# An antibody Fv against a lipocalin-like protein

The target is a lipocalin-like domain-containing protein from Mesorhizobium: MPPGEDVPAKYVAFSGIWGGQLDGMYDGKLAVLTITRGGNVTATYAWGDVADNKPGVADGEGKIFGNTLKLRRLPNGADVSAVIQADGTLAVTYGLADRTYTGTFTKQ

The starting binder is an antibody Fv: VH: QVQLVQSGAEVKKPGASVKVSCKASGYTFERHIIHWVRQAPGQGLEWMGYIFSLLDIIKYNEKFKGKATMTSDTSASTAYMELSSLRSDDTAVYYCARLHSSRVKEDYWGQGTTVTVSS VL: DIVMTQSPSTLSASVGDRVTITCKASQSINKYLAWYQQKPGKAPKLLISDATKLQSGVPSRFSGSGSGTEFTLTISSLQPDDFATYFCQQRYDDARTFGQGTKLEIK

A model of the two together, with the target as the first chain:
Amino acid sequence: MPPGEDVPAKYVAFSGIWGGQLDGMYDGKLAVLTITRGGNVTATYAWGDVADNKPGVADGEGKIFGNTLKLRRLPNGADVSAVIQADGTLAVTYGLADRTYTGTFTKQ
Amino acid sequence: QVQLVQSGAEVKKPGASVKVSCKASGYTFERHIIHWVRQAPGQGLEWMGYIFSLLDIIKYNEKFKGKATMTSDTSASTAYMELSSLRSDDTAVYYCARLHSSRVKEDYWGQGTTVTVSS
Amino acid sequence: DIVMTQSPSTLSASVGDRVTITCKASQSINKYLAWYQQKPGKAPKLLISDATKLQSGVPSRFSGSGSGTEFTLTISSLQPDDFATYFCQQRYDDARTFGQGTKLEIK
Repeated sequence: MPPGEDVPAKYVAFSGIWGGQLDGMYDGKLAVLTITRGGNVTATYAWGDVADNKPGVADGEGKIFGNTLKLRRLPNGADVSAVIQADGTLAVTYGLADRTYTGTFTKQ
Repeated sequence: QVQLVQSGAEVKKPGASVKVSCKASGYTFERHIIHWVRQAPGQGLEWMGYIFSLLDIIKYNEKFKGKATMTSDTSASTAYMELSSLRSDDTAVYYCARLHSSRVKEDYWGQGTTVTVSS
Repeated sequence: DIVMTQSPSTLSASVGDRVTITCKASQSINKYLAWYQQKPGKAPKLLISDATKLQSGVPSRFSGSGSGTEFTLTISSLQPDDFATYFCQQRYDDARTFGQGTKLEIK
């Protein structure tokens, strides 16, 4: 479901399907599904192989703080955040088991 | 209002194939994962895998790789599961389901499709 | 792979009894455990999600507890409608692994 019509434009910029590679090698996709006027988000994150982890998908809830979307910790223990960039890309950070992976995701 | 309606019962011979459909209504089909679960007669529930149409992701339980093929048709709001090279031990009820998650709090199950494989 | 083991496999009980069904995971699954009820010829019905969260419309005599590797479903005062098969399910990873089931039979 797209964002509601009274959602601030700064939050609407996060809406949609985003894809890229973490550390230039691990495929990831972030689907930002709903956004409220207060910046509450529902999303789905899908990952390819990340170190020893098999590919998978998880639903998540999150919140936008300024230019940063932070998801609540996923069931597999991953922490995902995304910073909206001036060029319209997301700088995504994926943290798992004390390791951090980063990548630039583009709207698909 | 969310509903999953599956295709009817099938009787097949060993070596044939069968394609079970699962038509969704009451929500945006591609935005939710559809799981497939089987239950052989008198047995427990066995997860077969899922399809997530929005992101083009399909995951199989390793036990069913090569046996099951999951597809979807977003324009028809329908998920499919095809079973190939049927054997008598493929006899089961096959369910599709939209399962609860961190995002959604409720389950919706199809009514089940009985597939009987007999020689 | 995460393995879910239920005990007992079969439980005989009378109306009014307190019954307990246990589910053990082969690794920690945090709180990501659900309980299902299934009656013959019907799809499974979700009773409890995330170990303890009772689903809407489910009687309060049902409760869940546990975290990590060990989980319990309790029916505080068994009713005739409760005779069914019960399954646990994990959702810690993106697979949805079920326990083998516990058949609750009238004594």

Binder residues carry H: for the heavy chain or L: for the light chain, and target residues have no prefix. Numbering is sequential along each chain.

The site spans several target strands and nearby loops. At the start, CDR-H2 lies across I17, K29, T44 and V57, CDR-H3 meets L33, T42 and D59, and CDR-H1 reaches M1 and L33. The light chain touches G56, V57 and P75.

All structures and effects here come from comparing computed predictions, and none is measured. Each design is made from, and judged against, the best so far, called the incumbent.

## CDR-H2 on the strands

H:L54G removes a leucine side chain that rests on I17. Is this a predicted gain, a loss or neutral for binding?

Result: A large loss. The complex cannot be modelled with confidence, so there are no new contacts to read. Glycine probably gives up a hydrophobic contact and makes the loop more flexible.

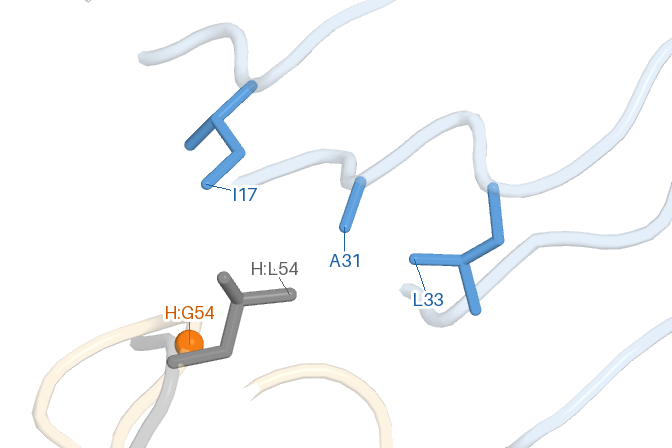
H:L54G beside I17, A31 and L33, with the old side chain gray, the new one orange and target residues blue. In every panel, a dashed line is a polar contact in that particular model; a bond that most other predictions lack is treated as absent in the text.

H:F52Y adds a hydroxyl to a ring lying against T44 and V57. Relative to the incumbent, would this be expected to raise or lower binding?

Result: Raise it, most likely, and this design becomes the incumbent. Tyrosine keeps both contacts and hydrogen-bonds to T44, which plausibly explains the gain. Elsewhere, H:K105 forms a salt bridge with E61, while H:L55 loses its packing and backbone hydrogen bond with K29.

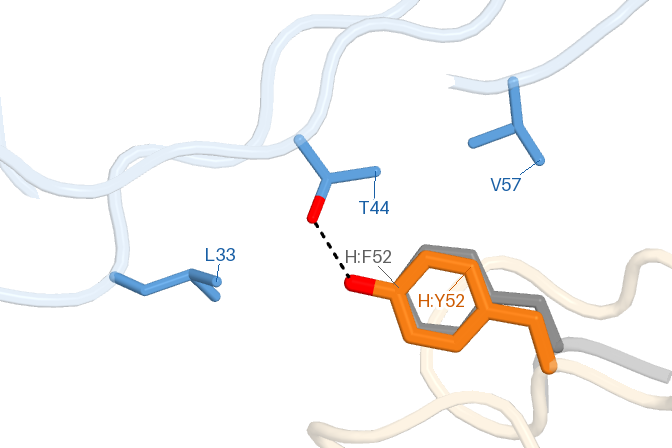
H:F52Y with target residues L33, T44 and V57.

## CDR-L3 at P75 and N76

L:Y92R replaces a tyrosine that touches P75 and N76. Is predicted binding worse or better?

Result: Better, so L:Y92R joins H:F52Y in the incumbent. Arginine lies against N76 and hydrogen-bonds to its backbone through both side chain and main chain. A long, flexible hydrogen-bond donor seems to suit this loop better than a ring does.

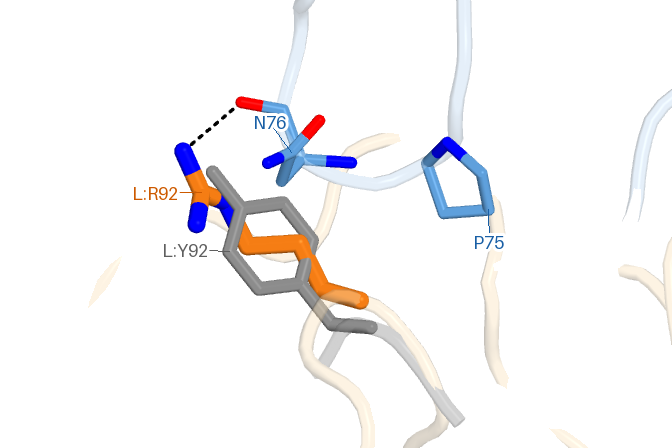
L:Y92R with target residues P75 and N76.

L:R92E reverses the charge of the arginine that bonds to N76. How does modelled binding shift, if at all?

Result: It shifts sharply downward, and arginine stays. Glutamate touches P75 and keeps the main-chain bond with N76, but the side-chain bond disappears. The likely reason is that a carboxylate cannot donate a hydrogen bond to a backbone carbonyl.

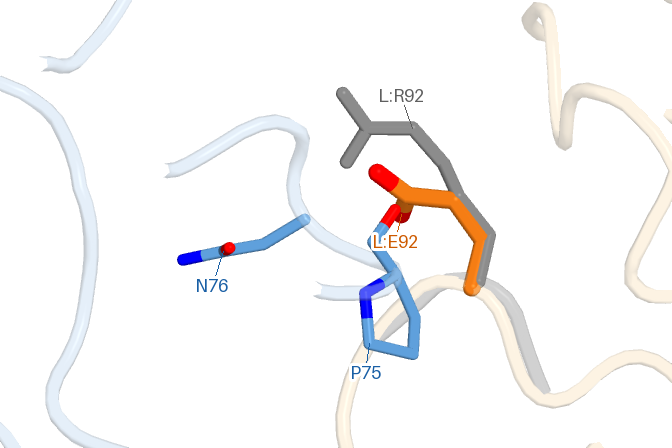
L:R92E with target residues P75 and N76.

## The heavy chain around I17 and L33

H:L55K puts lysine in place of a leucine that now sits against I17. Would you expect it to loosen the binder's hold?

Result: Yes, the predicted hold loosens greatly. No reliable bound arrangement emerges, so the cause is uncertain, but placing a charge against a hydrophobic side chain is probably costly.

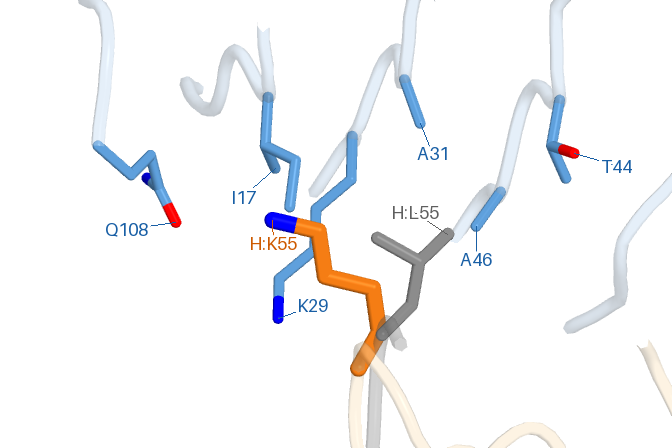
H:L55K laid onto the incumbent's pose, with I17, K29, A31, T44, A46 and Q108.

H:R31E + H:H100A changes an arginine that touches M1 and bonds to the L33 backbone, along with a histidine that has no lasting target contact. Would the pair hurt the binder's grip?

Result: No, predicted binding holds about steady, and the incumbent stays. H:E31 rests on M1 and L33 without the hydrogen bond, and H:A100 makes no consistent contact. H:S102 gains a bond to the D59 backbone, while L:R92 loses its main-chain bond with N76. Both substituted positions appear tolerant, although opposing effects could cancel.

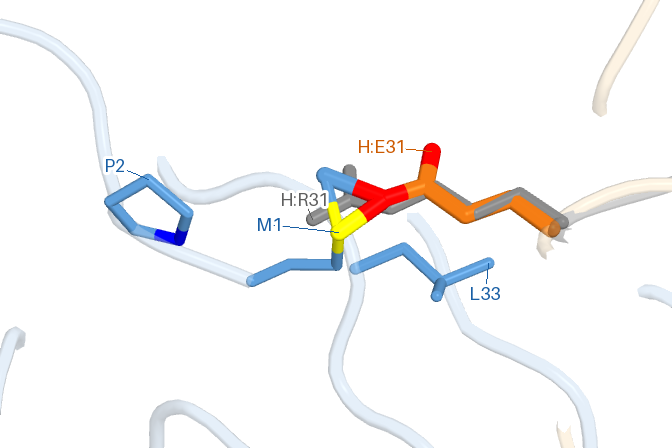
H:R31E with target residues M1, P2 and L33.

## CDR-L3 and CDR-H3 along V57 and D59

L:D94N neutralizes an aspartate that touches G56 and V57 and hydrogen-bonds to the V57 backbone. Should its predicted effect be labelled gain, loss or neutral?

Result: Loss. Asparagine keeps the hydrogen bond and the G56 contact but no longer packs against V57, while L:R92 gains a bond to the P75 backbone. A charged aspartate may be the stronger hydrogen-bond acceptor here.

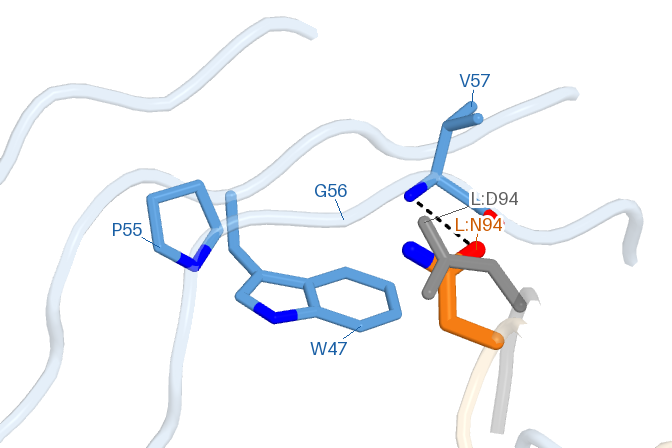
L:D94N with target residues W47, P55, G56 and V57.

H:S101Y enlarges a serine that touches D59 and hydrogen-bonds to it. Compared with the incumbent, is binding expected to rise or fall?

Result: Fall, most likely, and by a lot. Tyrosine still touches D59 but makes no hydrogen bond to it, and the H:K105 salt bridge with E61 is lost. The ring probably cannot place its hydroxyl where the small serine does.

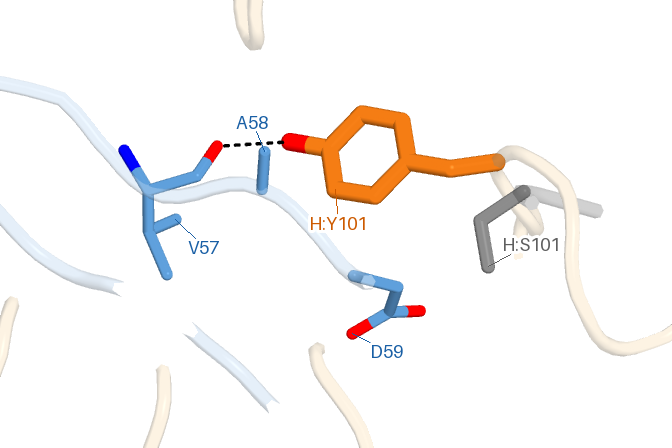
H:S101Y with target residues V57, A58 and D59.

H:S101F + L:D94S replaces both the serine bonded to D59 and the aspartate bonded to the V57 backbone. Is computed binding worse or better?

Result: Much worse. H:F101 touches P75 instead of D59, and L:S94 meets G56 and V57 without a hydrogen bond. H:S102 now contacts D59, but H:L55 leaves I17 and L:R92 loses its main-chain bond with N76. The missing hydrogen bonds may explain the drop, though neither substitution is tested alone.

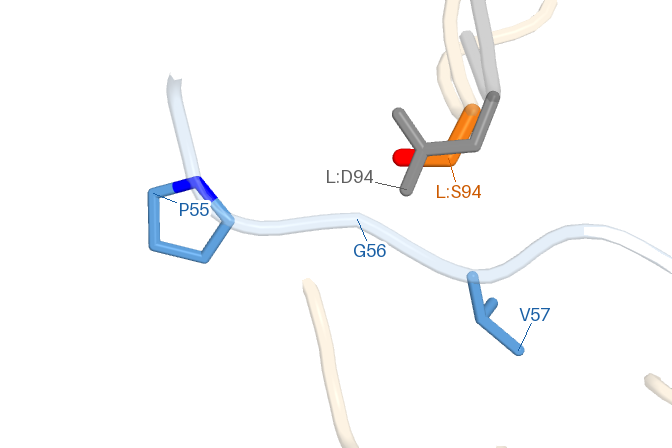
L:D94S with target residues P55, G56 and V57.

H:S101D puts an acid in place of the serine that bonds to D59. Which way, if either, does predicted binding move?

Result: It moves far downward. Aspartate sits against the like-charged D59, and H:R103 loses its packing and salt bridge there. H:S102 gains hydrogen bonds to D59 and H:L55 reaches A31, but charge repulsion probably outweighs these additions.

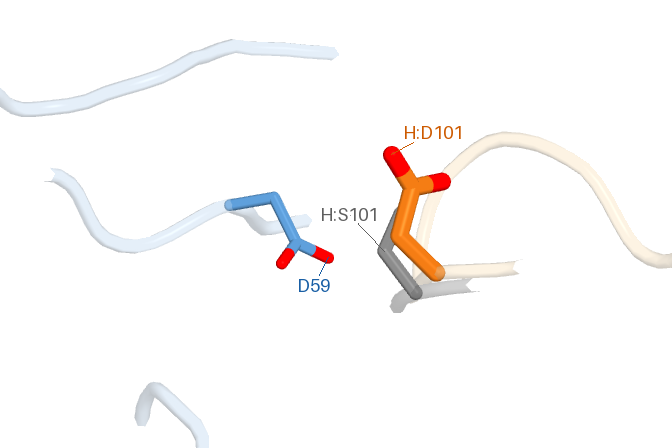
H:S101D with target residue D59.

## CDR-H3 and the surrounding loops

H:R31Q + H:K105N replaces the arginine at M1 and L33 and the lysine paired with E61. Would you expect a looser hold on the target?

Result: No, the modelled hold is about unchanged, and the incumbent stays. H:Q31 touches L33, while H:N105 has no stable contact. Neither the hydrogen bond to L33 nor the salt bridge with E61 appears essential.

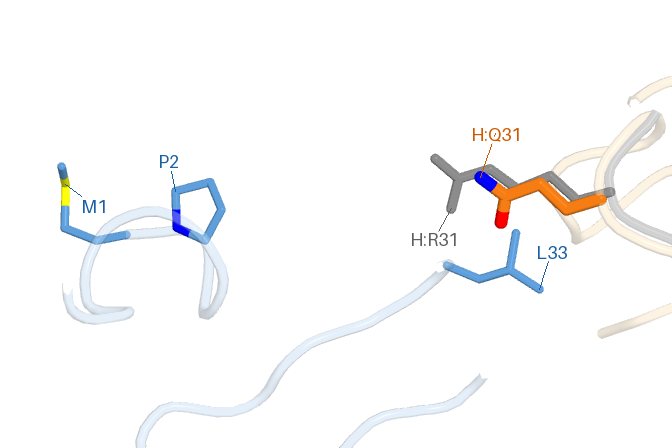
H:R31Q with target residues M1, P2 and L33.

H:H100L puts leucine in place of the histidine that lacks a consistent target contact. Would it weaken the grip?

Result: No, binding is predicted to stay about level, and histidine is kept. Leucine makes no lasting contact either, which fits a tolerant position. L:R92 again loses its main-chain bond with N76, suggesting that this bond contributes little.

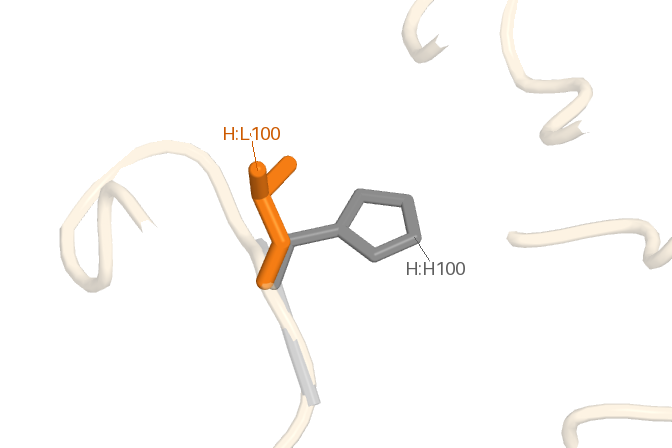
H:H100L, with no target residue close enough to draw.

H:S101Y + L:D94T changes the serine on D59 and the aspartate on G56 and V57. Is the prediction gain, loss or neutral?

Result: A large loss. H:Y101 touches D59 without bonding to it, and L:T94 keeps only the bond to the V57 backbone. H:R103 leaves L33 and T42, and H:K105 loses its salt bridge. H:S101Y alone also gives a large predicted loss, so the effect of threonine is unclear.

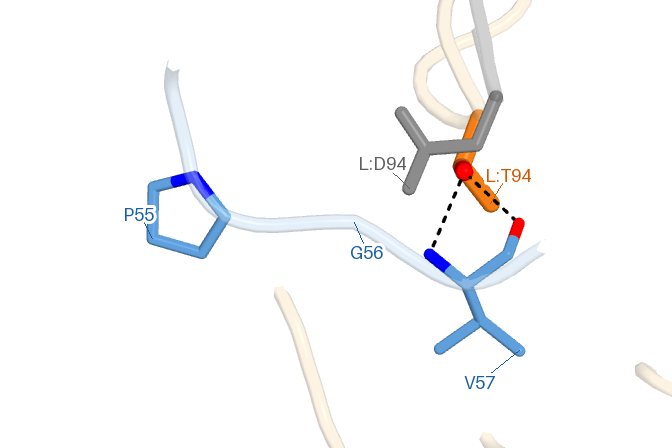
L:D94T with target residues P55, G56 and V57.

H:I57V + H:R103I shortens an isoleucine that grazes the target's A46 and V57, and replaces an arginine that lies on L33, T42 and D59 and forms a salt bridge with D59. Would the pair be expected to raise or lower binding?

Result: Raise it, most likely, and both substitutions enter the incumbent. H:V57 settles against P55 and G56, and H:I103 against T42, D59 and G60. H:L55 adds A31 and A46, and the H:S102 backbone bonds to D59. The salt bridges to D59 and E61 disappear, as does the packing of H:S101 on D59 and of L:D94 on the target's V57. A closer nonpolar fit may outweigh those losses, but the credit cannot be divided between the substitutions.

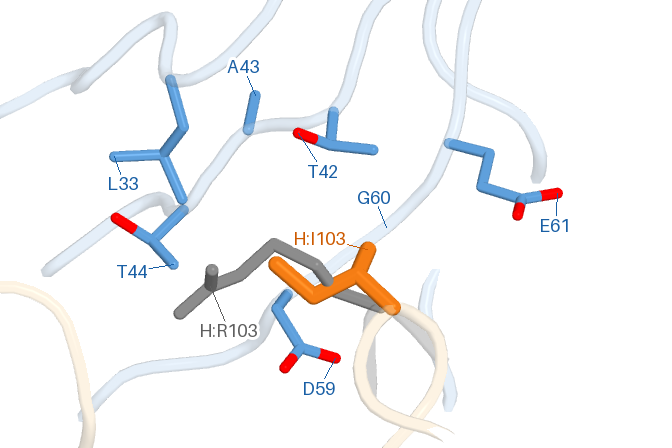
H:R103I with target residues L33, T42, A43, T44, D59, G60 and E61.

H:I58P + H:S102F replaces an isoleucine that just brushes P55 and a serine that touches D59 and bonds to it through its backbone. Does predicted binding come out worse or better?

Result: Far worse, with no trustworthy placement on the target. Proline might distort the backbone, or phenylalanine might crowd D59, but there are no contacts to settle the matter.

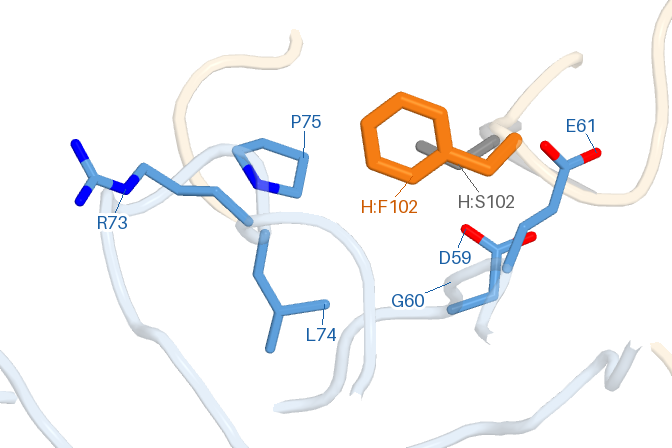
H:S102F with target residues D59, G60, E61, R73, L74 and P75.

## What this target wants

The best design carries H:F52Y + H:I57V + H:R103I + L:Y92R and is predicted to bind far better than the start.

Its sequence is: VH: QVQLVQSGAEVKKPGASVKVSCKASGYTFERHIIHWVRQAPGQGLEWMGYIYSLLDVIKYNEKFKGKATMTSDTSASTAYMELSSLRSDDTAVYYCARLHSSIVKEDYWGQGTTVTVSS VL: DIVMTQSPSTLSASVGDRVTITCKASQSINKYLAWYQQKPGKAPKLLISDATKLQSGVPSRFSGSGSGTEFTLTISSLQPDDFATYFCQQRRDDARTFGQGTKLEIK

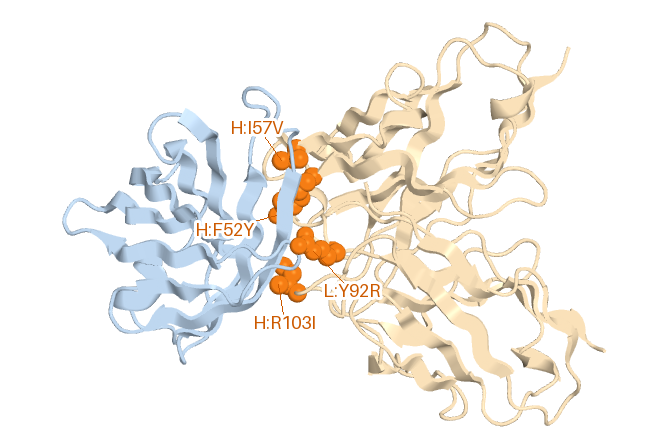
The final complex, with the target pale blue, the binder pale orange and side chains that differ from the start as orange spheres.

On the strands, the predictions favor hydrophobic side chains at H:54 and H:55 against I17, and a tyrosine at H:52 that both packs and bonds to T44. They also favor valine at H:57 with isoleucine at H:103, supported only as a pair.

The preferred polar contacts are a small serine at H:101 for D59, an arginine at L:92 for the N76 loop, and an aspartate at L:94 for the target's V57 backbone. H:31, H:100 and H:105 appear to tolerate the substitutions tried.

The predictions argue against glycine at H:54, lysine at H:55, an acid at L:92 or H:101, an aromatic ring at H:101, removing the charge at L:94, and the pair H:I58P + H:S102F. Overall, they favor close packing and well-placed hydrogen bonds over keeping every salt bridge.